The target was a conjugal transfer protein, or possibly one domain of it, from an unclassified Methanosphaera.

Target sequence: MNSDIINTLFSNIDKIHTTQMGIGRIKRNLKLDLDDGDVVDYCIKRISEYDEVVLKGKNYYIHVDDMIFTVNKNSFTIITAHLK

Starting nanobody, numbered sequentially along the chain: QVQLQESGGGLVQAGGSLRLSCAASGGKFSKYKLGWFRQAPGKEREFVAASNPIDDSTYYADSVRGRFTISRDNAKNTVYLEMNSLKPEDTAVYYCAAGYLYRSGEFGPEDFDFWGQGTQVTVSS

Predicted starting complex, target first:
Amino acid sequence: MNSDIINTLFSNIDKIHTTQMGIGRIKRNLKLDLDDGDVVDYCIKRISEYDEVVLKGKNYYIHVDDMIFTVNKNSFTIITAHLK
Amino acid sequence: QVQLQESGGGLVQAGGSLRLSCAASGGKFSKYKLGWFRQAPGKEREFVAASNPIDDSTYYADSVRGRFTISRDNAKNTVYLEMNSLKPEDTAVYYCAAGYLYRSGEFGPEDFDFWGQGTQVTVSS
Repeated sequence: MNSDIINTLFSNIDKIHTTQMGIGRIKRNLKLDLDDGDVVDYCIKRISEYDEVVLKGKNYYIHVDDMIFTVNKNSFTIITAHLK
Repeated sequence: QVQLQESGGGLVQAGGSLRLSCAASGGKFSKYKLGWFRQAPGKEREFVAASNPIDDSTYYADSVRGRFTISRDNAKNTVYLEMNSLKPEDTAVYYCAAGYLYRSGEFGPEDFDFWGQGTQVTVSS
């Protein structure tokens, strides 16, 4: 159920992270002017304001305004984010 | 930037009722955990009530359970605190608070990100 998907994502919110390569990709794709150390916190805050969360295959796709965050459902790694 | 504005405070006799309102602007109100806190002179700010946005669960301090009710109206971006059977010990400045859900399950003052300026509630004996 959609509420189960939401509950699972947010029960694991403190595990959300990304790689050094992911930080660079997210900053470029979202056109962020942030220190590298602030990128994950920014992403988590935006994810918490979701418009829609879809679980498809191995990933959550989290839609927030004009952004989409892709988060692996098992590791909670932010794989990428981009503007629609 | 989320901005919160409380209203509805005032002077009431013991046993009376008040309804506090907190209007929000900015941000995405329906996605925040919402809370009410209070602070009496010389005391630390204490938790009163909270509402979880995912399942609309409500939580209350033991001192107010059964007397106070938190509710939210996402269409009006407003959270309410209905206060019944008021006692002199309920006298305090009441603060509205909102927070990002990534700190879910915690309702201390440090777990909320946005705060109103407070509204005074005074309960006379």

All structures and changes in binding described here were predicted computationally, and none was confirmed by measurement.

After the K31H mutation in the binder's CDR1, predicted affinity was far lower than for the starting design, which remained the baseline. Lys31 had rested against the target's Glu49 and Tyr50 and hydrogen-bonded to the Tyr50 backbone. With histidine, no reliable complex emerged, perhaps because this shorter, mostly neutral side chain lacked lysine's reach and charge.

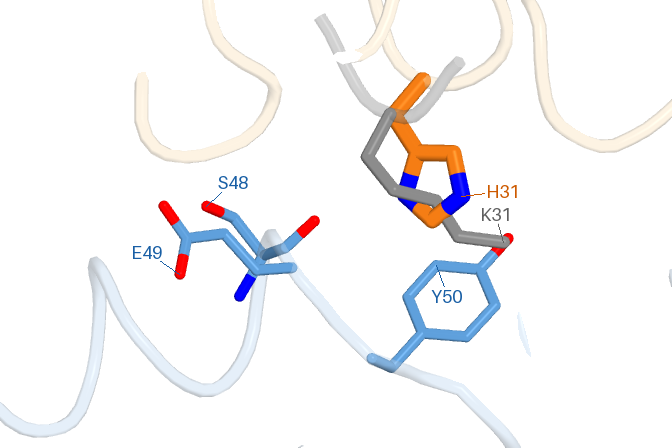
K31H beside the target's Ser48, Glu49 and Tyr50, with the old side chain in gray, the new one in orange and target residues in blue. These views use one predicted model apiece and draw its polar contacts as dashes; the description keeps to bonds found in a majority of the models.

Computed against the baseline, K31S with Y102F was negative for binding and was dropped. Serine shortened position 31, while phenylalanine removed the hydroxyl from CDR3's Tyr102, which had lain against the target's Ile44 and Lys45. The binder's placement became uncertain, and neither mutation could be blamed individually.

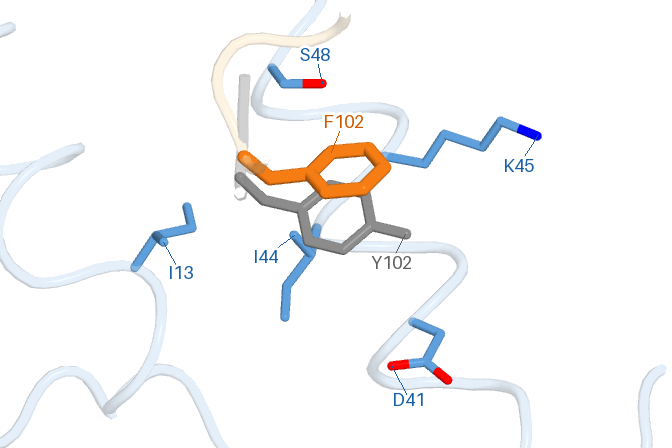
Y102F with the target's Ile13, Ile44, Lys45 and Ser48.

In the model, Y100K in CDR3 appeared to leave the nanobody much worse at binding. Tyr100 had packed against Lys45 and Glu49 on a target helix, but the variant found no convincing pose. Lysine may have failed to replace the ring's broad surface, and it could also have repelled Lys45.

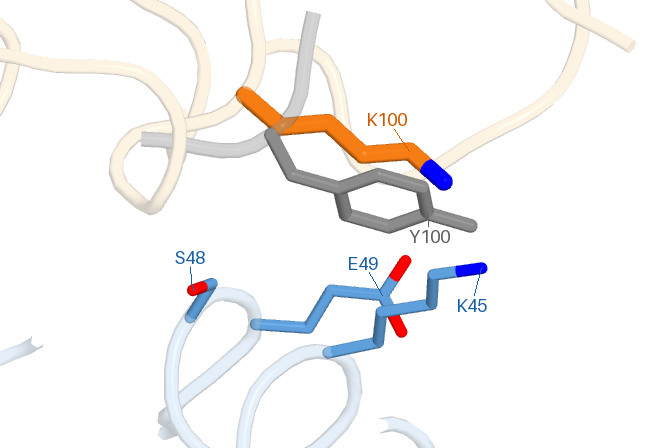
Y100K with the target's Lys45, Ser48 and Glu49.

The predicted binding call for Y102V was a gain, and this variant became the baseline. Valine touched the target's Ile44 and Lys45, just as tyrosine had. The contacts therefore did not explain the gain, although a compact hydrophobic group may have fitted more easily against the helix.

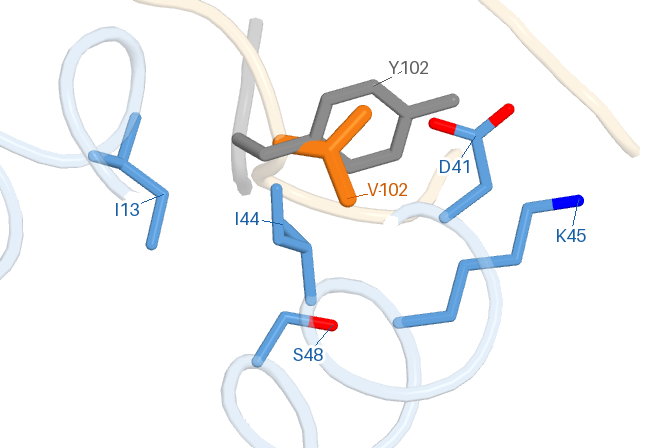
Y102V with the target's Ile13, Ile44, Lys45 and Ser48.

When L101M in CDR3 was modeled, the complex was essentially unaffected, so the baseline kept leucine. Both side chains leaned on the target's Phe10, suggesting that either of these similarly sized hydrophobic residues could cover its ring.

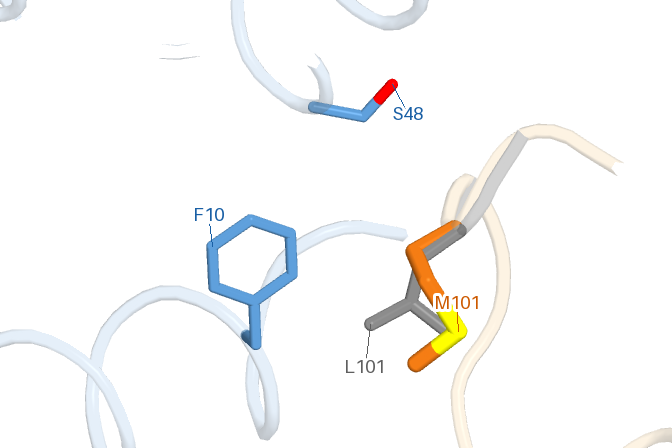
L101M with the target's Phe10 and Ser48.

The variant combining Y32S and R103K behaved as a severely compromised binder in the prediction and was discarded. Tyr32 in CDR1 had both packed against and hydrogen-bonded to the target's Glu49, while Arg103 in CDR3 had only grazed Ile13 and Asp14. No dependable pose remained. Serine lacked the ring's reach and lysine lacked arginine's guanidinium group, but their effects could not be separated.

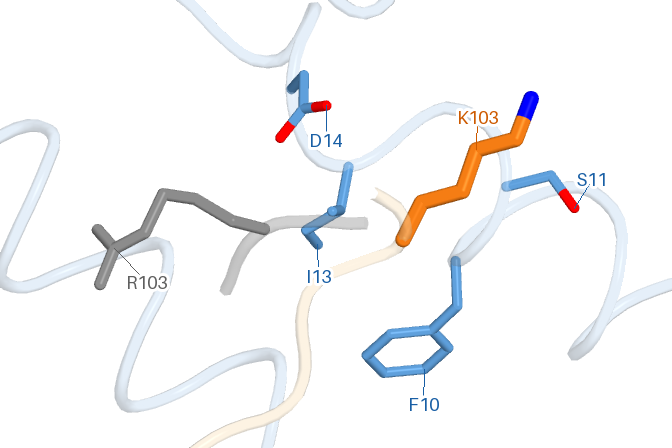
R103K, laid onto the earlier design's pose, near the target's Phe10, Ile13 and Asp14.

After Y32R together with R103S, predicted affinity was again far below the baseline. Arginine at 32 could in principle have paired with the target's Glu49, yet the complex could not be placed with confidence. Any such attraction apparently did not make up for losing Tyr32, Arg103 or both.

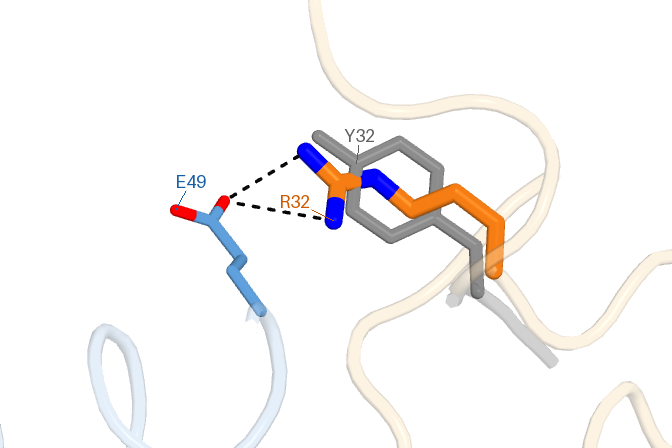
Y32R with the target's Glu49.

Computed on its own, Y32L was strongly negative for binding, and tyrosine stayed. Leucine offered hydrophobic bulk but no hydrogen-bonding group for the target's Glu49, and gave no well-defined complex. Together with the serine and arginine variants, this suggested that the position needed a ring and a hydroxyl in combination.

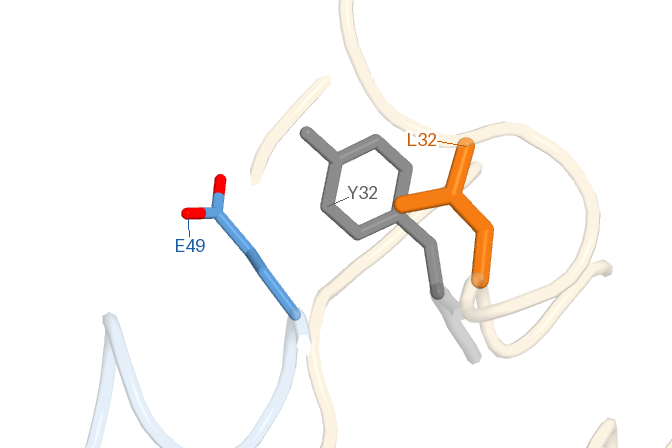
Y32L with the target's Glu49.

In the model, Y100L with S104T left the nanobody much worse at binding and was not retained. In the baseline, Tyr100 covered the target's Lys45 and Glu49, and Ser104 in CDR3 hydrogen-bonded to Asp14. The variant's pose was unreliable. Either the missing aromatic ring or crowding by threonine's extra methyl group could have been responsible.

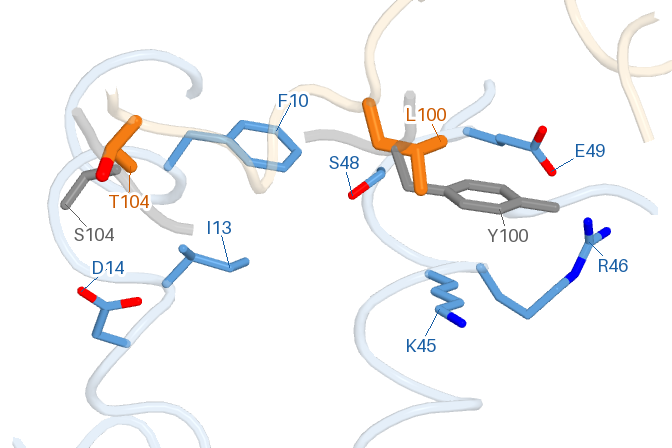
Y100L and S104T with target residues including Asp14, Lys45 and Glu49.

The predicted call for R103D was a large loss, leaving the baseline unchanged. Although Arg103 had only brushed the target's Ile13 and Asp14, aspartate gave no trustworthy pose. Reversing the charge plausibly replaced attraction to Asp14 with repulsion.

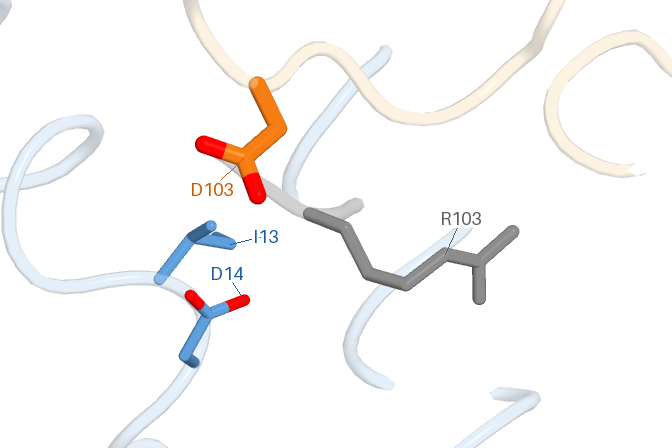
R103D, laid onto the earlier design's pose, with the target's Ile13 and Asp14.

When Y100F and S104D were modeled together, the complex was heavily destabilized, and both were set aside. Phenylalanine kept a ring for the target's Lys45 and Glu49 but lost the hydroxyl, while aspartate put a negative charge where serine had bonded to Asp14. No clear binding mode survived. Charge repulsion was a possible cause, so the need for Tyr100's hydroxyl remained unresolved.

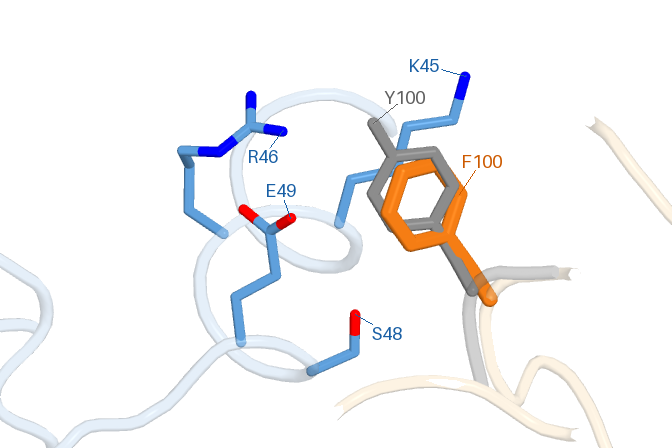
Y100F, laid onto the earlier design's pose, with the target's Lys45, Arg46, Ser48 and Glu49.

Variant K31M behaved as a far poorer predicted binder than the baseline and was rejected. Methionine approximated lysine's length but had neither its charge nor its donor group, and the placement against the target's Glu49 and Tyr50 became doubtful. As with histidine and serine, the result was consistent with a need for a long, positive side chain.

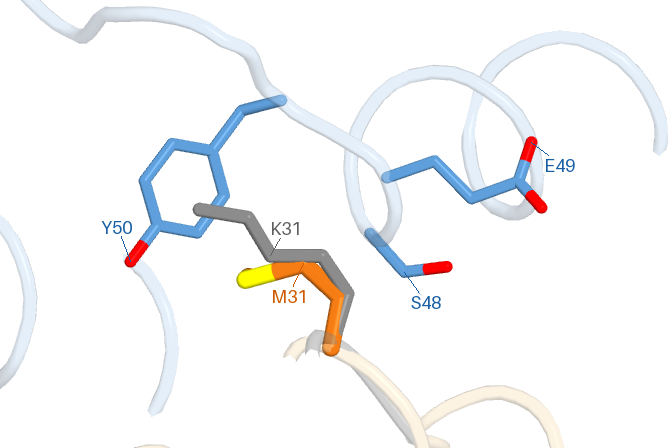
K31M, laid onto the earlier design's pose, with the target's Ser48, Glu49 and Tyr50.

After G27K in CDR1, predicted affinity was higher, and the mutation joined Y102V in the baseline. Neither glycine nor lysine held a consistent contact with the target, so direct interactions offered no explanation. Lysine might have restrained the loop or added long-range attraction to the target's acidic residues.

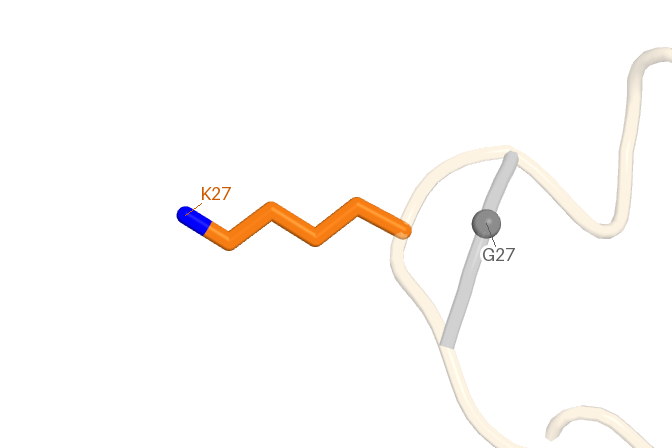
G27K, with the old binder laid onto the new pose and no target residue close enough to be drawn.

The computed outcome of R103I was strongly negative for binding, so arginine was kept. Its light touch on the target's Ile13 and Asp14 gave way to no lasting contact, and the neighboring binder residue Val102 lost its packing against Lys45. Since every variant replacing Arg103 had fared badly, arginine may have helped position CDR3 as well as supplying charge.

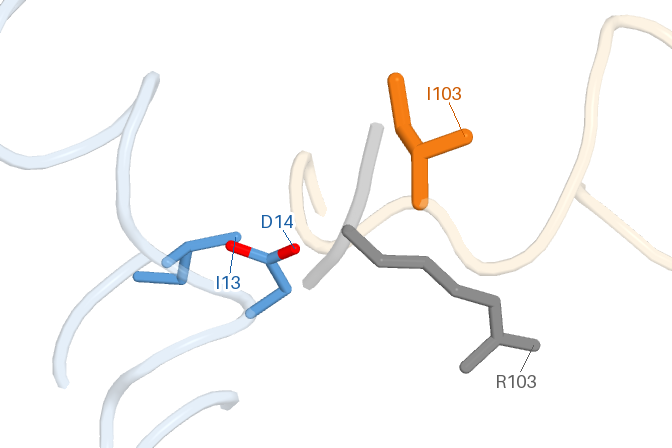
R103I with the target's Ile13 and Asp14.

In the model, K31R with L101M appeared to leave the nanobody better at binding, and both entered the baseline. Arg31 preserved lysine's packing on the target's Glu49 and Tyr50 and its hydrogen bond to the Tyr50 backbone, while Met101 stayed on Phe10. The earlier neutral result for L101M pointed toward arginine, another long, positive donor. However, K31R was never tested alone, and the unchanged contacts did not account for the gain.

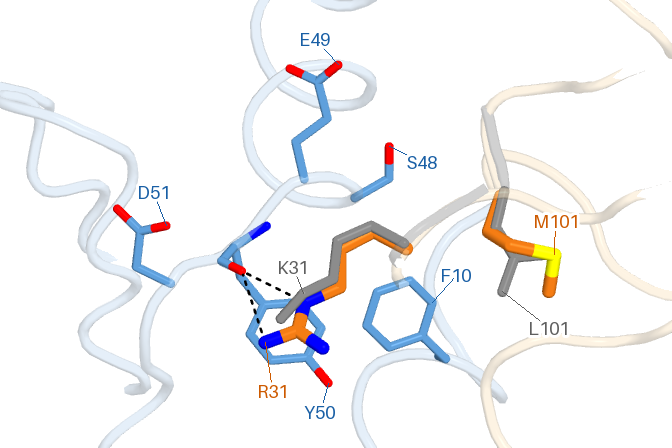
K31R and L101M with the target's Phe10, Glu49, Tyr50 and Asp51.

The predicted call for I54G in CDR2 was a large loss, and isoleucine remained. Ile54 had nestled against the target's Ile6 and Phe10, whereas glycine yielded no credible pose. Removing the side chain probably uncovered this hydrophobic patch and may have loosened the loop.

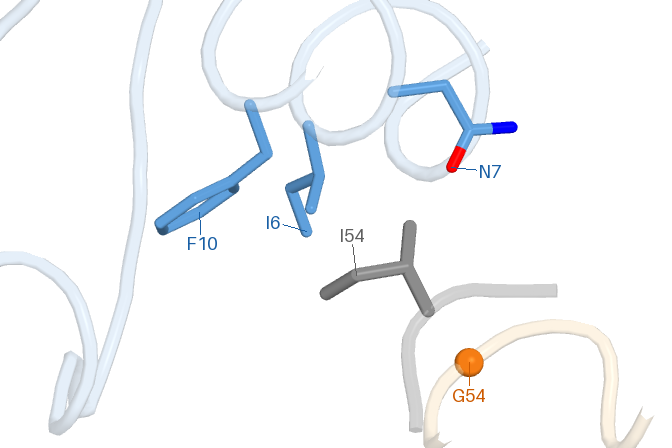
I54G with the target's Ile6, Asn7 and Phe10.

The best design overall carried G27K, K31R, L101M and Y102V. It was predicted to bind far better than the starting nanobody, with a confidently modeled interface.

Final sequence: QVQLQESGGGLVQAGGSLRLSCAASGKKFSRYKLGWFRQAPGKEREFVAASNPIDDSTYYADSVRGRFTISRDNAKNTVYLEMNSLKPEDTAVYYCAAGYMVRSGEFGPEDFDFWGQGTQVTVSS

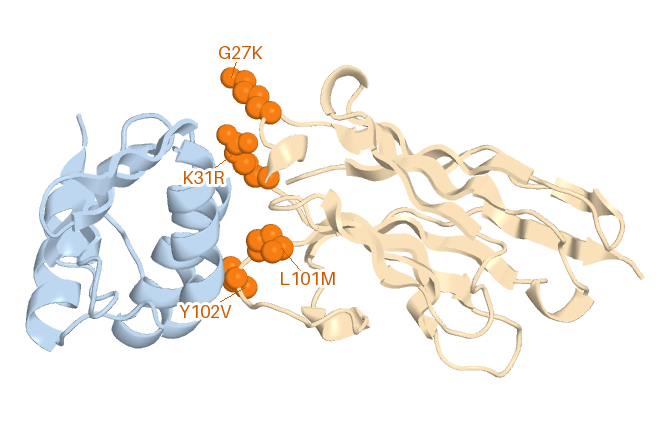
The whole final complex, with the target in pale blue, the binder in pale orange and side chains that differ from the start as orange spheres.

Around the target's Glu49, the predictions favored positive and aromatic side chains. Binder position 31 did best with arginine or lysine, which reached the Tyr50 backbone, while tyrosines at 32 and 100 packed against Glu49. Lys28, which was never varied, hydrogen-bonded to the Glu49 backbone and formed salt bridges with the target's Asp51 and Asp65. Lysine was also preferred to glycine at binder position 27, despite making no stable contact.

For the target's hydrophobic surfaces, the predictions favored aliphatic partners: Ile54 against Ile6 and Phe10, leucine or methionine at 101 against Phe10, and a compact Val102 against Ile44 and Lys45. They also supported keeping Arg103 and, less conclusively, Ser104 near the target's Asp14, although neither was among the final design's main contacts.

The predictions argued against short or uncharged residues at binder position 31, replacing either interface tyrosine, removing the side chain at 54, and placing acidic residues near the target's Asp14.